The site on this target, a MarR-family DNA-binding transcriptional regulator from Pseudomonas borbori, posed a mixed chemical problem. A loop, neighboring strands and helices brought together small nonpolar side chains, leucines, exposed backbone groups and scattered charges. A binder had to cover the nonpolar surface while satisfying the polar groups it buried. The structures and outcomes described here were all computed, and no statement about binding reflects a measurement.

Target sequence: MEAFFFGYQAFTAKADEMLARRGLSRVHHRILFFIGKYPGLSMKQLLGYLGVSKQALNTPLRQLLEMHLVQSLTAEDDKRKRLLGFTAEGAKLELALRREQAKLLQRAFTEAGETAVDGWLQVNLALGHSLPGTLSSEQD

Starting binder, a 114-residue nanobody (VHH): QVQLVETGGGLVQPGGSLRLSCTASGFTISNYYMTWYRQAPGKQRELVAVINTLGDGTNYTDSVRGRFTISRDNTKNMVYLQMNSLKPEDTAVYYCNVFGSNSWGQGTQVTVSS

Structure prediction before any mutation:
């Protein structure tokens, strides 16, 4: 239990610092993550992945739009449907966040060794089976 | 000058394949989300596929999912669309663009007909 807790704190520490310098928080990071993973996703899809109300999403998403990190396009086949993607600046930020987290993971993988990394992957896949991975559109 | 040039279109039979290419000049695509759109005669231009900066995140309109694959080569400043199992409904002019841009090139014609 403690190892999982402190591992998570270490994993998020640098990204949290980088976001805080811009007045942004973990909720913004979650939005950035899903837009990066699913470019052009709809608002409905984003709400589904985040598991939050529209009210809880509106303010942090508006902040990202006003900072010109995220942009929104109207879908041609449904004028009420908005498609989300990064601006060039938003893409730079998301990539910088991912790079810092990747550096931490690479150091941990090197210290722990290949067998431990395989075990870590198997445990995390097992934990993730109950999550809204079934909300993913990758297999529709 | 900033330019995106689409190539690789043509006439193909249903069930066939084509690979479209997009060459960017005057800017580097590496920091941009890139798209393919298409416009059939008498219809509005529609988003077909989107790819993030590294190419590890993609998304597709439902009618092409599983048949089309967007990819990029940032070192060549190029974006691709592999189109398999083509249908007559895929007949359109295809355009590549930066996500969010309203500046369009000439596109490349894809015609799926027996």
């Amino acid at each position: 239990m403690e190892a999982f807790f402190f591992g998570y704190q270490a994993f998020t520490a640098k990204a949290d610092e980088m976001l805080a310098r811009r007045g942004l928080s973990r909720v913004h990071h979650r939005i950035l993550f899903f837009i990066g993973k699913y470019p052009g996703l709809s608002m409905k899809q984003l709400l589904g992945y985040l598991g939050v109300s529209k009210q809880a999403l509106n303010t942090p998403l508006r902040q990202l739009l006003e900072m010109h990190l995220v942009q929104s396009l109207t879908a041609e086949d449904d004028k009420r449907k908005r498609l989300l993607g990064f601006t060039a600046e938003g893409a730079k930020l998301e990539l910088a966040l991912r790079r810092e987290q990747a550096k931490l993971l690479q150091r941990a993988f090197t210290e722990a060794g290949e067998t431990a990394v395989d075990g870590w992957l198997q445990v995390n896949l097992a934990l993730g089976h109950s999550l809204p991975g079934t909300l993913s559109s990758e297999q529709d | 000058q900033v330019q995106l040039v689409e190539t690789g279109g043509g006439l193909v039979q249903p069930g066939g394949s084509l690979r479209l290419s997009c060459t960017a000049s005057g800017f580097t695509i590496s920091n941009y989300y890139m798209t393919w759109y298409r416009q059939a005669p008498g219809k509005q231009r529609e988003l077909v596929a989107v790819i993030n900066t590294l190419g590890d995140g993609t998304n597709y309109t439902d009618s092409v999912r599983g048949r089309f694959t967007i990819s990029r080569d940032n070192t060549k400043n190029m974006v691709y669309l592999q189109m398999n199992s083509l249908k007559p409904e895929d007949t359109a002019v295809y355009y590549c663009n930066v996500f969010g841009s309203n500046s369009w090139g000439q596109g490349t014609q894809v015609t799926v007909s027996s």

Residues were numbered sequentially along each chain, not by an antibody scheme. In the starting model, the binder's CDR1 met the target's P39, F86, A88 and A91. CDR2 ran along the target's G36 and P39 and reached helical L95 and R98, while CDR3 lay on the strands and framework E46 touched target E76. Each step applied script-chosen edits to the best design so far, the incumbent, and was judged against it. Edited positions always belong to the binder.

## Step 1: N52Y

N52Y replaced a CDR2 asparagine that hydrogen-bonded to the backbone of target G36. The calculation strongly disfavored the edit, and the starting design remained the incumbent. The variant could not be placed reliably on the target. A bulky ring probably fitted poorly where a short amide had met the backbone.

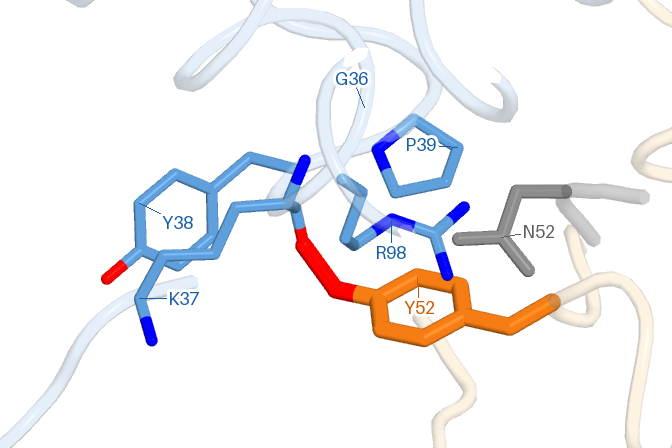
N52Y is shown near target G36, K37, Y38, P39 and R98, with the old side chain gray, the new one orange and target residues blue. Only one of the repeated predictions is pictured each time, with dashes for its possible hydrogen bonds; the text goes by what most predictions agree on, which may be fewer bonds.

## Step 2: N31W+Y32K

In CDR1, N31 only grazed target A88 and A91, and Y32 rested on A88. N31W+Y32K was favored by the calculation and became the incumbent. W31 spread across target A88, A91, K92 and L95, while K32 made no lasting contact. Binder Y33 left A91 but gained G85 and a hydrogen bond to the I35 backbone, and binder N52 settled against P39. The alanines plausibly left room for a broad indole on the helix, although neither edit was tested alone.

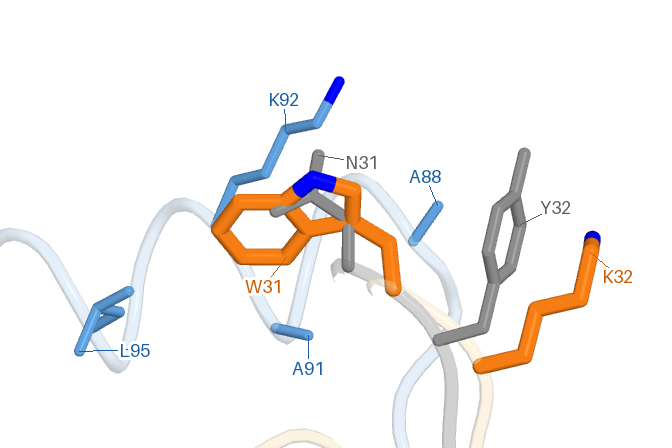
N31W+Y32K is shown with target A88, A91, K92 and L95.

## Step 3: W31Y+I51F

W31Y+I51F changed the tryptophan covering target A88, A91, K92 and L95, along with a CDR2 isoleucine that brushed P39. The pair was strongly disfavored and was dropped. No dependable binding arrangement emerged. Tyrosine may have covered the helix less well, or phenylalanine may have distorted CDR2.

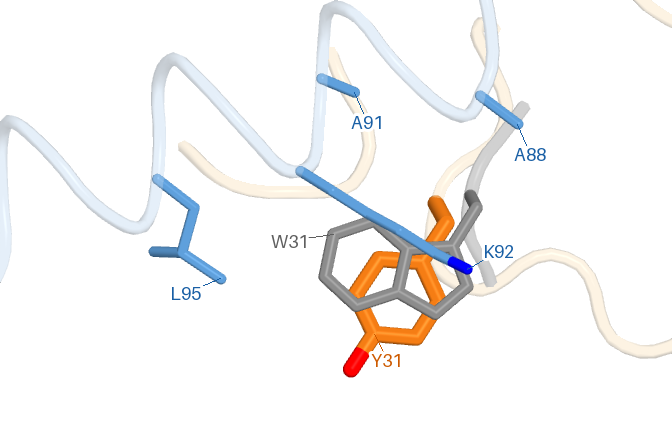
W31Y is shown with target A88, A91, K92 and L95.

## Step 4: N52L+D56T

N52L+D56T altered two CDR2 residues: N52, which bonded to the target's G36 backbone and touched P39, and D56, which formed a salt bridge with target R98. The calculation disfavored the variant by a wide margin. Its position on the target was uncertain. Leucine has no hydrogen-bonding side chain and threonine no charge, so either loss could have mattered.

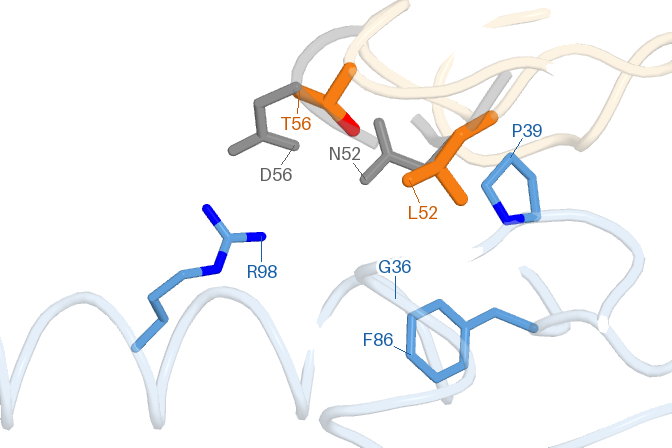
N52L+D56T is shown with target G36, P39, F86 and R98.

## Step 5: N52P+G100A

N52P+G100A replaced the asparagine against target G36 and P39, together with a CDR3 glycine that skimmed target Q71 and L73. This combination was heavily disfavored, leaving the incumbent in place. The prediction settled on no trustworthy complex. Proline removed the amide and may have bent CDR2, but its effect could not be separated from that of the alanine.

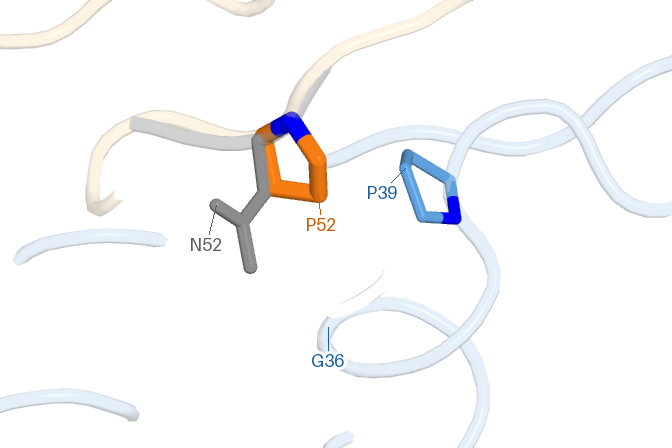
N52P is shown with target G36 and P39, with the variant laid onto the earlier design's pose.

## Step 6: Y33N

Y33 in CDR1 lay against target P39, G85 and F86 and hydrogen-bonded to the I35 backbone. The calculation favored Y33N, which was carried forward. N33 gave up those contacts and instead bonded to the backbone of target F86. Because the edit stood alone, it suggested that an amide pairing with the strand suited this spot better than a large ring, despite covering less surface.

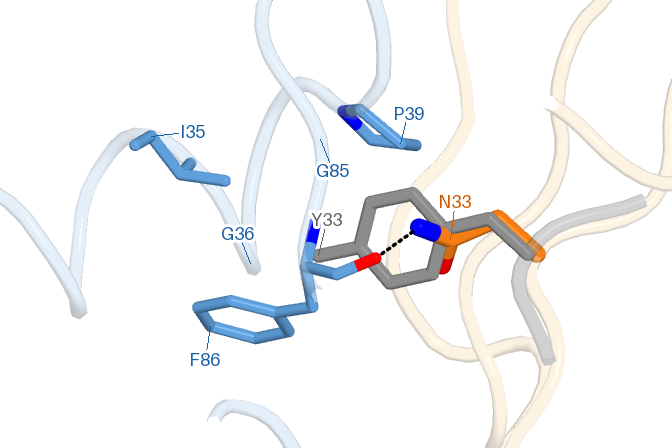
Y33N is shown with target I35, G36, P39, G85 and F86.

## Step 7: V50Q+F99L

V50Q+F99L changed a CDR2 valine resting on target P39 and the CDR3 phenylalanine seated among target G40, Q71, L73, L83, L84 and G85. The result was strongly disfavored and was not kept. The model gave no credible placement. Leucine may have underfilled the ring's site, and glutamine brought a polar group to a nonpolar contact.

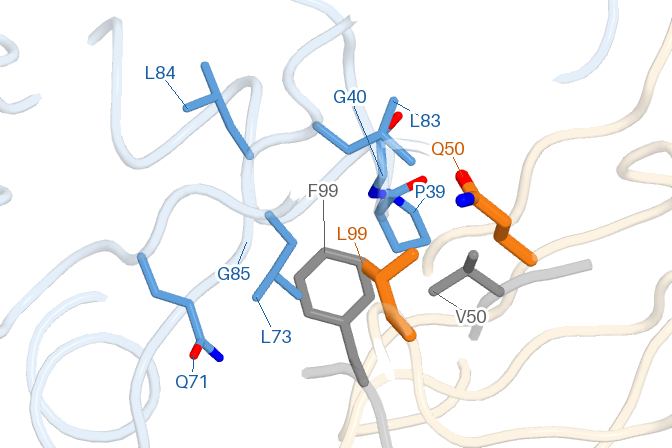
V50Q+F99L is shown with target P39, G40, Q71, L73, L83, L84 and G85.

## Step 8: F99Y

F99Y added a hydroxyl to the ring that contacted target G40, Q71, L73 and L83 through G85. The calculation strongly disfavored it. Y99 kept G40, L73 and L83 and gained a hydrogen bond to the L83 backbone, but lost Q71, L84 and G85. Binder E46 also ceased to crowd the like-charged target D77. Neither the new bond nor that relief compensated, probably because the hydroxyl shifted the ring out of a close fit.

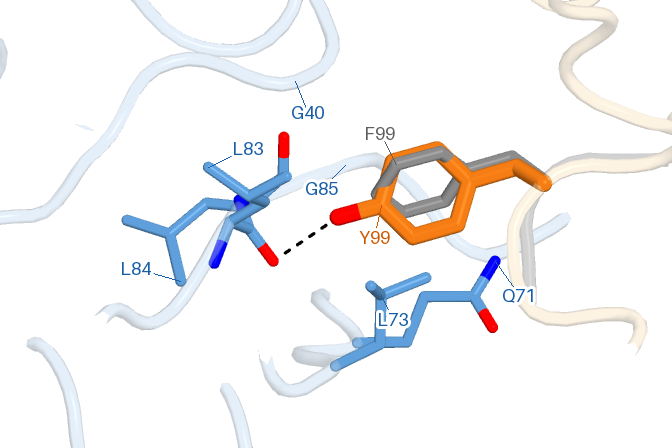
F99Y is shown with target G40, Q71, L73, L83, L84 and G85.

## Step 9: N52I+F99Y

N52I+F99Y replaced both the amide at target G36 and P39 and the phenylalanine on the target's strands. Against the incumbent, it was disfavored by a large margin. The complex could not be modelled with confidence. F99Y had been costly alone, and losing the amide may have further unsettled the binder.

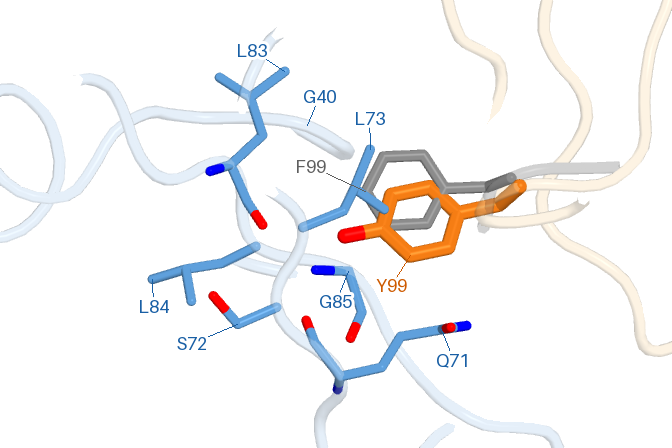
F99Y is shown with target G40, Q71, L73, L83, L84 and G85, with the variant laid onto the earlier design's pose.

## Step 10: N33D+N52R

N33D+N52R put charges in place of the asparagines bonded to the backbones of target F86 and G36, respectively. The calculation disfavored the pair, and it was discarded. D33 only brushed target P39 and F86. R52 lay along G36, P39 and F86 and formed a salt bridge with target E94, but came close to the positive R98. Binder E46 also met target D77. The salt bridge apparently did not repay the lost backbone bonds and the nearby like charges.

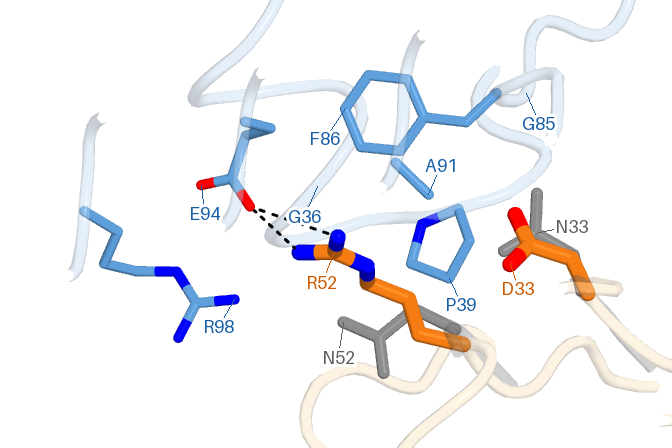
N33D+N52R is shown with target G36, P39, F86, E94 and R98.

## Step 11: V50A+G100R

V50A+G100R shortened the valine on target P39 and enlarged the glycine that grazed Q71 and L73. The variant was disfavored, so the incumbent stood. A50 still touched P39, while R100 rested on target Q71 and L73 and bonded to the S72 backbone. These added contacts did not explain the decline, which may have reflected thinner coverage of P39 or the cost of ordering a long arginine.

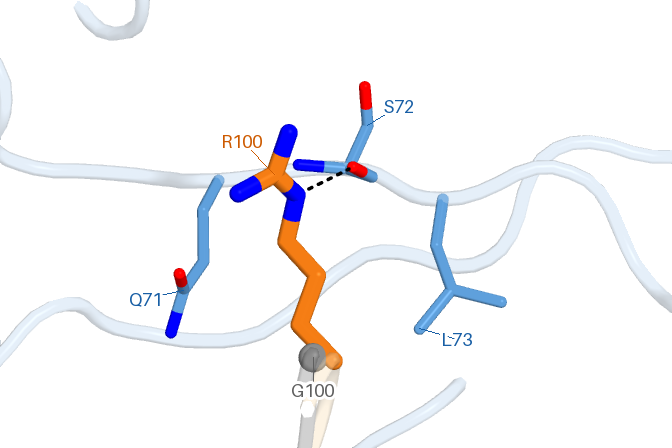
G100R is shown with target Q71, S72 and L73.

## Step 12: G57A

G57 in CDR2 made only glancing contact with target G36, K37 and P39. G57A was neither favored nor disfavored by the calculation and was not adopted. A57 reached target K37, and binder Q44, L47 and N59 gained contacts with D77, L83 and P39, respectively. Binder N52 lost its bond to G36. The changes may have cancelled, which implied that this bond alone was not indispensable.

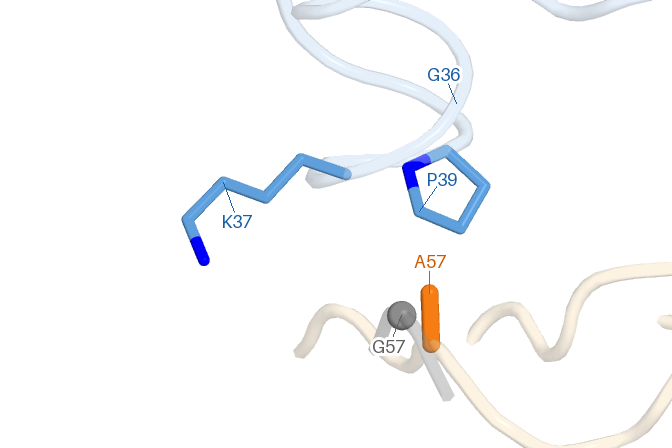
G57A is shown with target G36, K37 and P39.

## Step 13: N59F

N59F replaced a CDR2 asparagine that, in this incumbent, sat loosely beside target Y38 through L41 and Q45. The calculation disfavored the edit, and it was dropped. F59 lay against target Y38, G40 and Q45. Closer contact did not account for the result, although a nonpolar ring may have been a poor partner for the loop's exposed backbone.

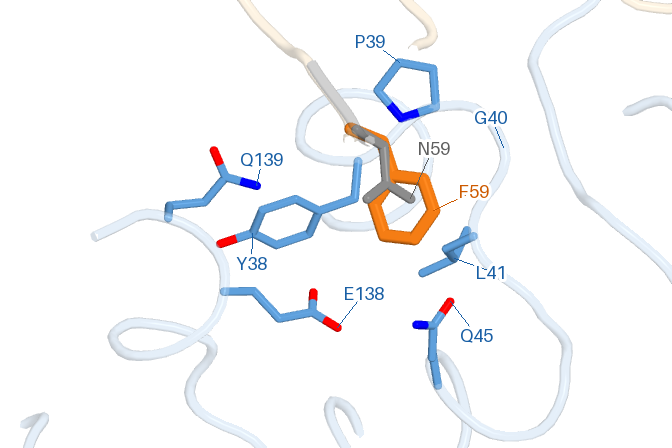
N59F is shown with target Y38, P39, G40, L41 and Q45.

## Step 14: T58M+G100Y

T58 in CDR2 lightly touched target K37, Y38 and P39, as G100 did Q71 and L73. T58M+G100Y was strongly disfavored and went no further. M58 remained marginal, near K37 and Y38. Y100 rested on target Q71, which binder F99 no longer reached. The tyrosine may have competed with its neighbor, though the contacts hardly explained so large a decline.

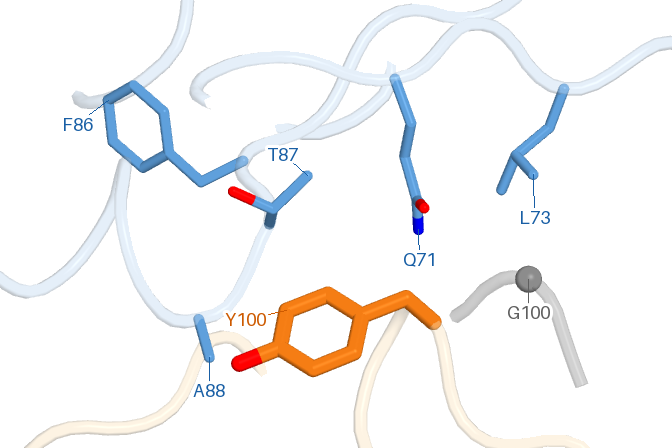
G100Y is shown with target Q71, L73, F86, T87 and A88.

## Step 15: L54R+G100Y

L54R+G100Y changed the CDR2 leucine on target L95 and the glycine near Q71 and L73. The calculation disfavored this pair, leaving the incumbent unchanged. R54 kept L95, bonded to the A91 backbone and paired with target E94, but approached R98. Binder D56 lost its salt bridge to R98 and binder W31 lost L95, although N59 gained P39. Y100 again took target Q71 from F99. Both large residues seemed to gain contacts at their neighbors' expense.

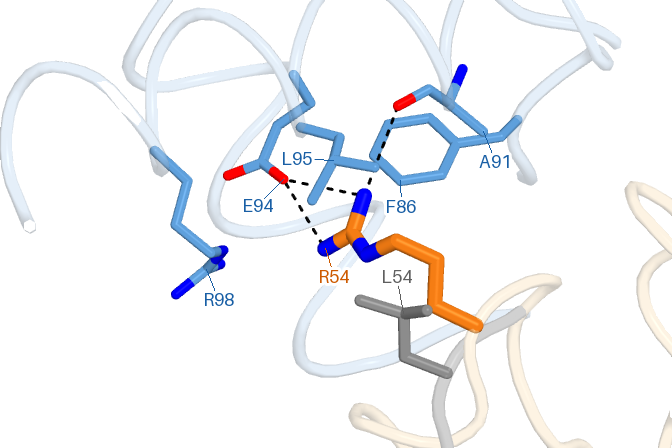
L54R is shown with target F86, A91, E94, L95 and R98.

## Step 16: N33Q+G100A

N33Q+G100A lengthened the amide bonded to the target's F86 backbone and added a methyl to the glycine near Q71 and L73. This variant was favored by the calculation and became the incumbent. Q33 bonded to the backbones of both I35 and F86 and lay against P39, G85 and F86. A100 contacted Q71 and L73 without displacing binder F99, while binder N52 and N59 closed on target G36 and P39, respectively. Glutamine appeared to combine the contacts of tyrosine and asparagine, but the gain could not be assigned to either edit.

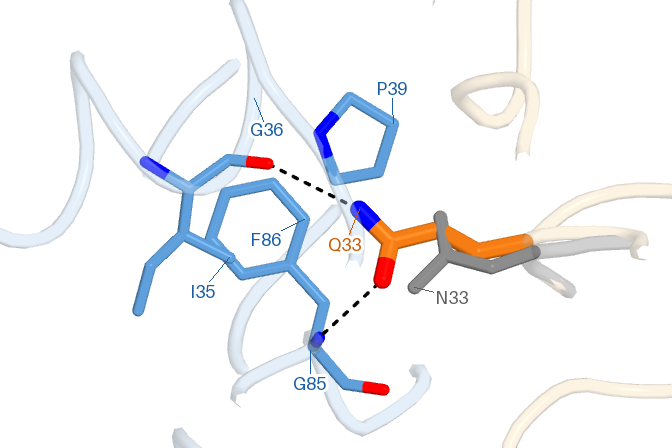
N33Q is shown with target I35, G36, P39, G85 and F86.

## Step 17: Q33P+N59L

Q33P+N59L replaced the glutamine bridging target I35 and F86, and the asparagine that now touched Y38 and P39 and bonded to the P39 backbone. The calculation disfavored it by a wide margin, and it was not kept. P33 retained only F86, and L59 touched Y38 and L41. Binder N52 shifted from G36 to P39, T53 met target A91, and R65 bonded to the backbone of target D140. These gains probably could not replace the backbone bonds that neither new side chain could form.

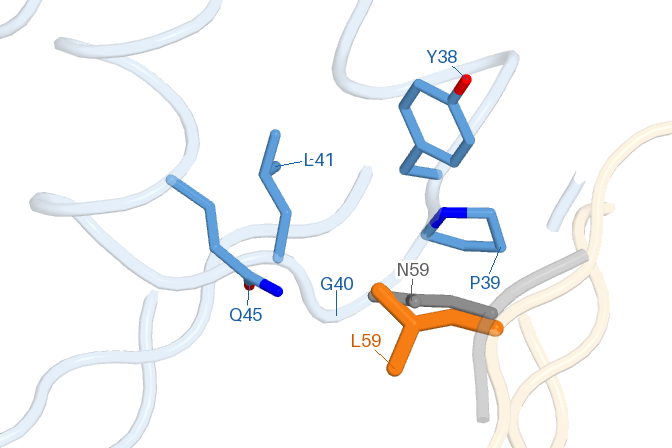
N59L is shown with target Y38, P39, G40, L41 and Q45.

## The final design

The best design came from step 16 and differed from the start by N31W+Y32K+Y33Q+G100A. The calculation strongly favored it over the starting nanobody and modelled its interface with confidence.

Final sequence: QVQLVETGGGLVQPGGSLRLSCTASGFTISWKQMTWYRQAPGKQRELVAVINTLGDGTNYTDSVRGRFTISRDNTKNMVYLQMNSLKPEDTAVYYCNVFASNSWGQGTQVTVSS

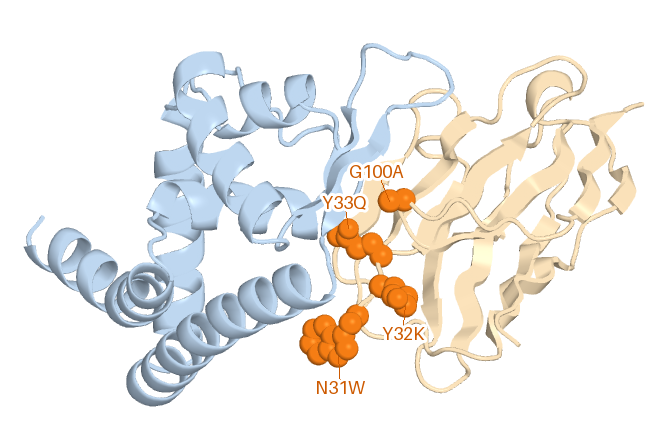
The whole final complex is shown with the target pale blue, the binder pale orange and the side chains that differ from the start as orange spheres.

## What the predictions favored

The predictions favored neutral amides facing the target's backbone: binder Q33 at I35 and F86, N52 at G36, and N59 at P39. Every variant that replaced N52 or N59 was disfavored. The binder's T58 added a main-chain bond to target K37.

Nonpolar side chains carried most of the remaining interface. Binder F99 filled the site around target L73 and L83 through G85, where even an added hydroxyl was costly. W31 covered the helix from target A88 to L95, V50 rested on P39, L54 met L95, and a small A100 fitted beside Q71 and L73. Binder D56 supplied an acidic partner for target R98. These latter preferences were less certain, since each position was edited only in combination.

The changes to avoid, on these predictions, were nonpolar replacements for the amides, bulky residues at binder position 100, and arginines that reached target E94 while approaching R98. Added contacts were often insufficient, and the favored designs matched each side chain to its patch while leaving the neighboring interactions largely intact.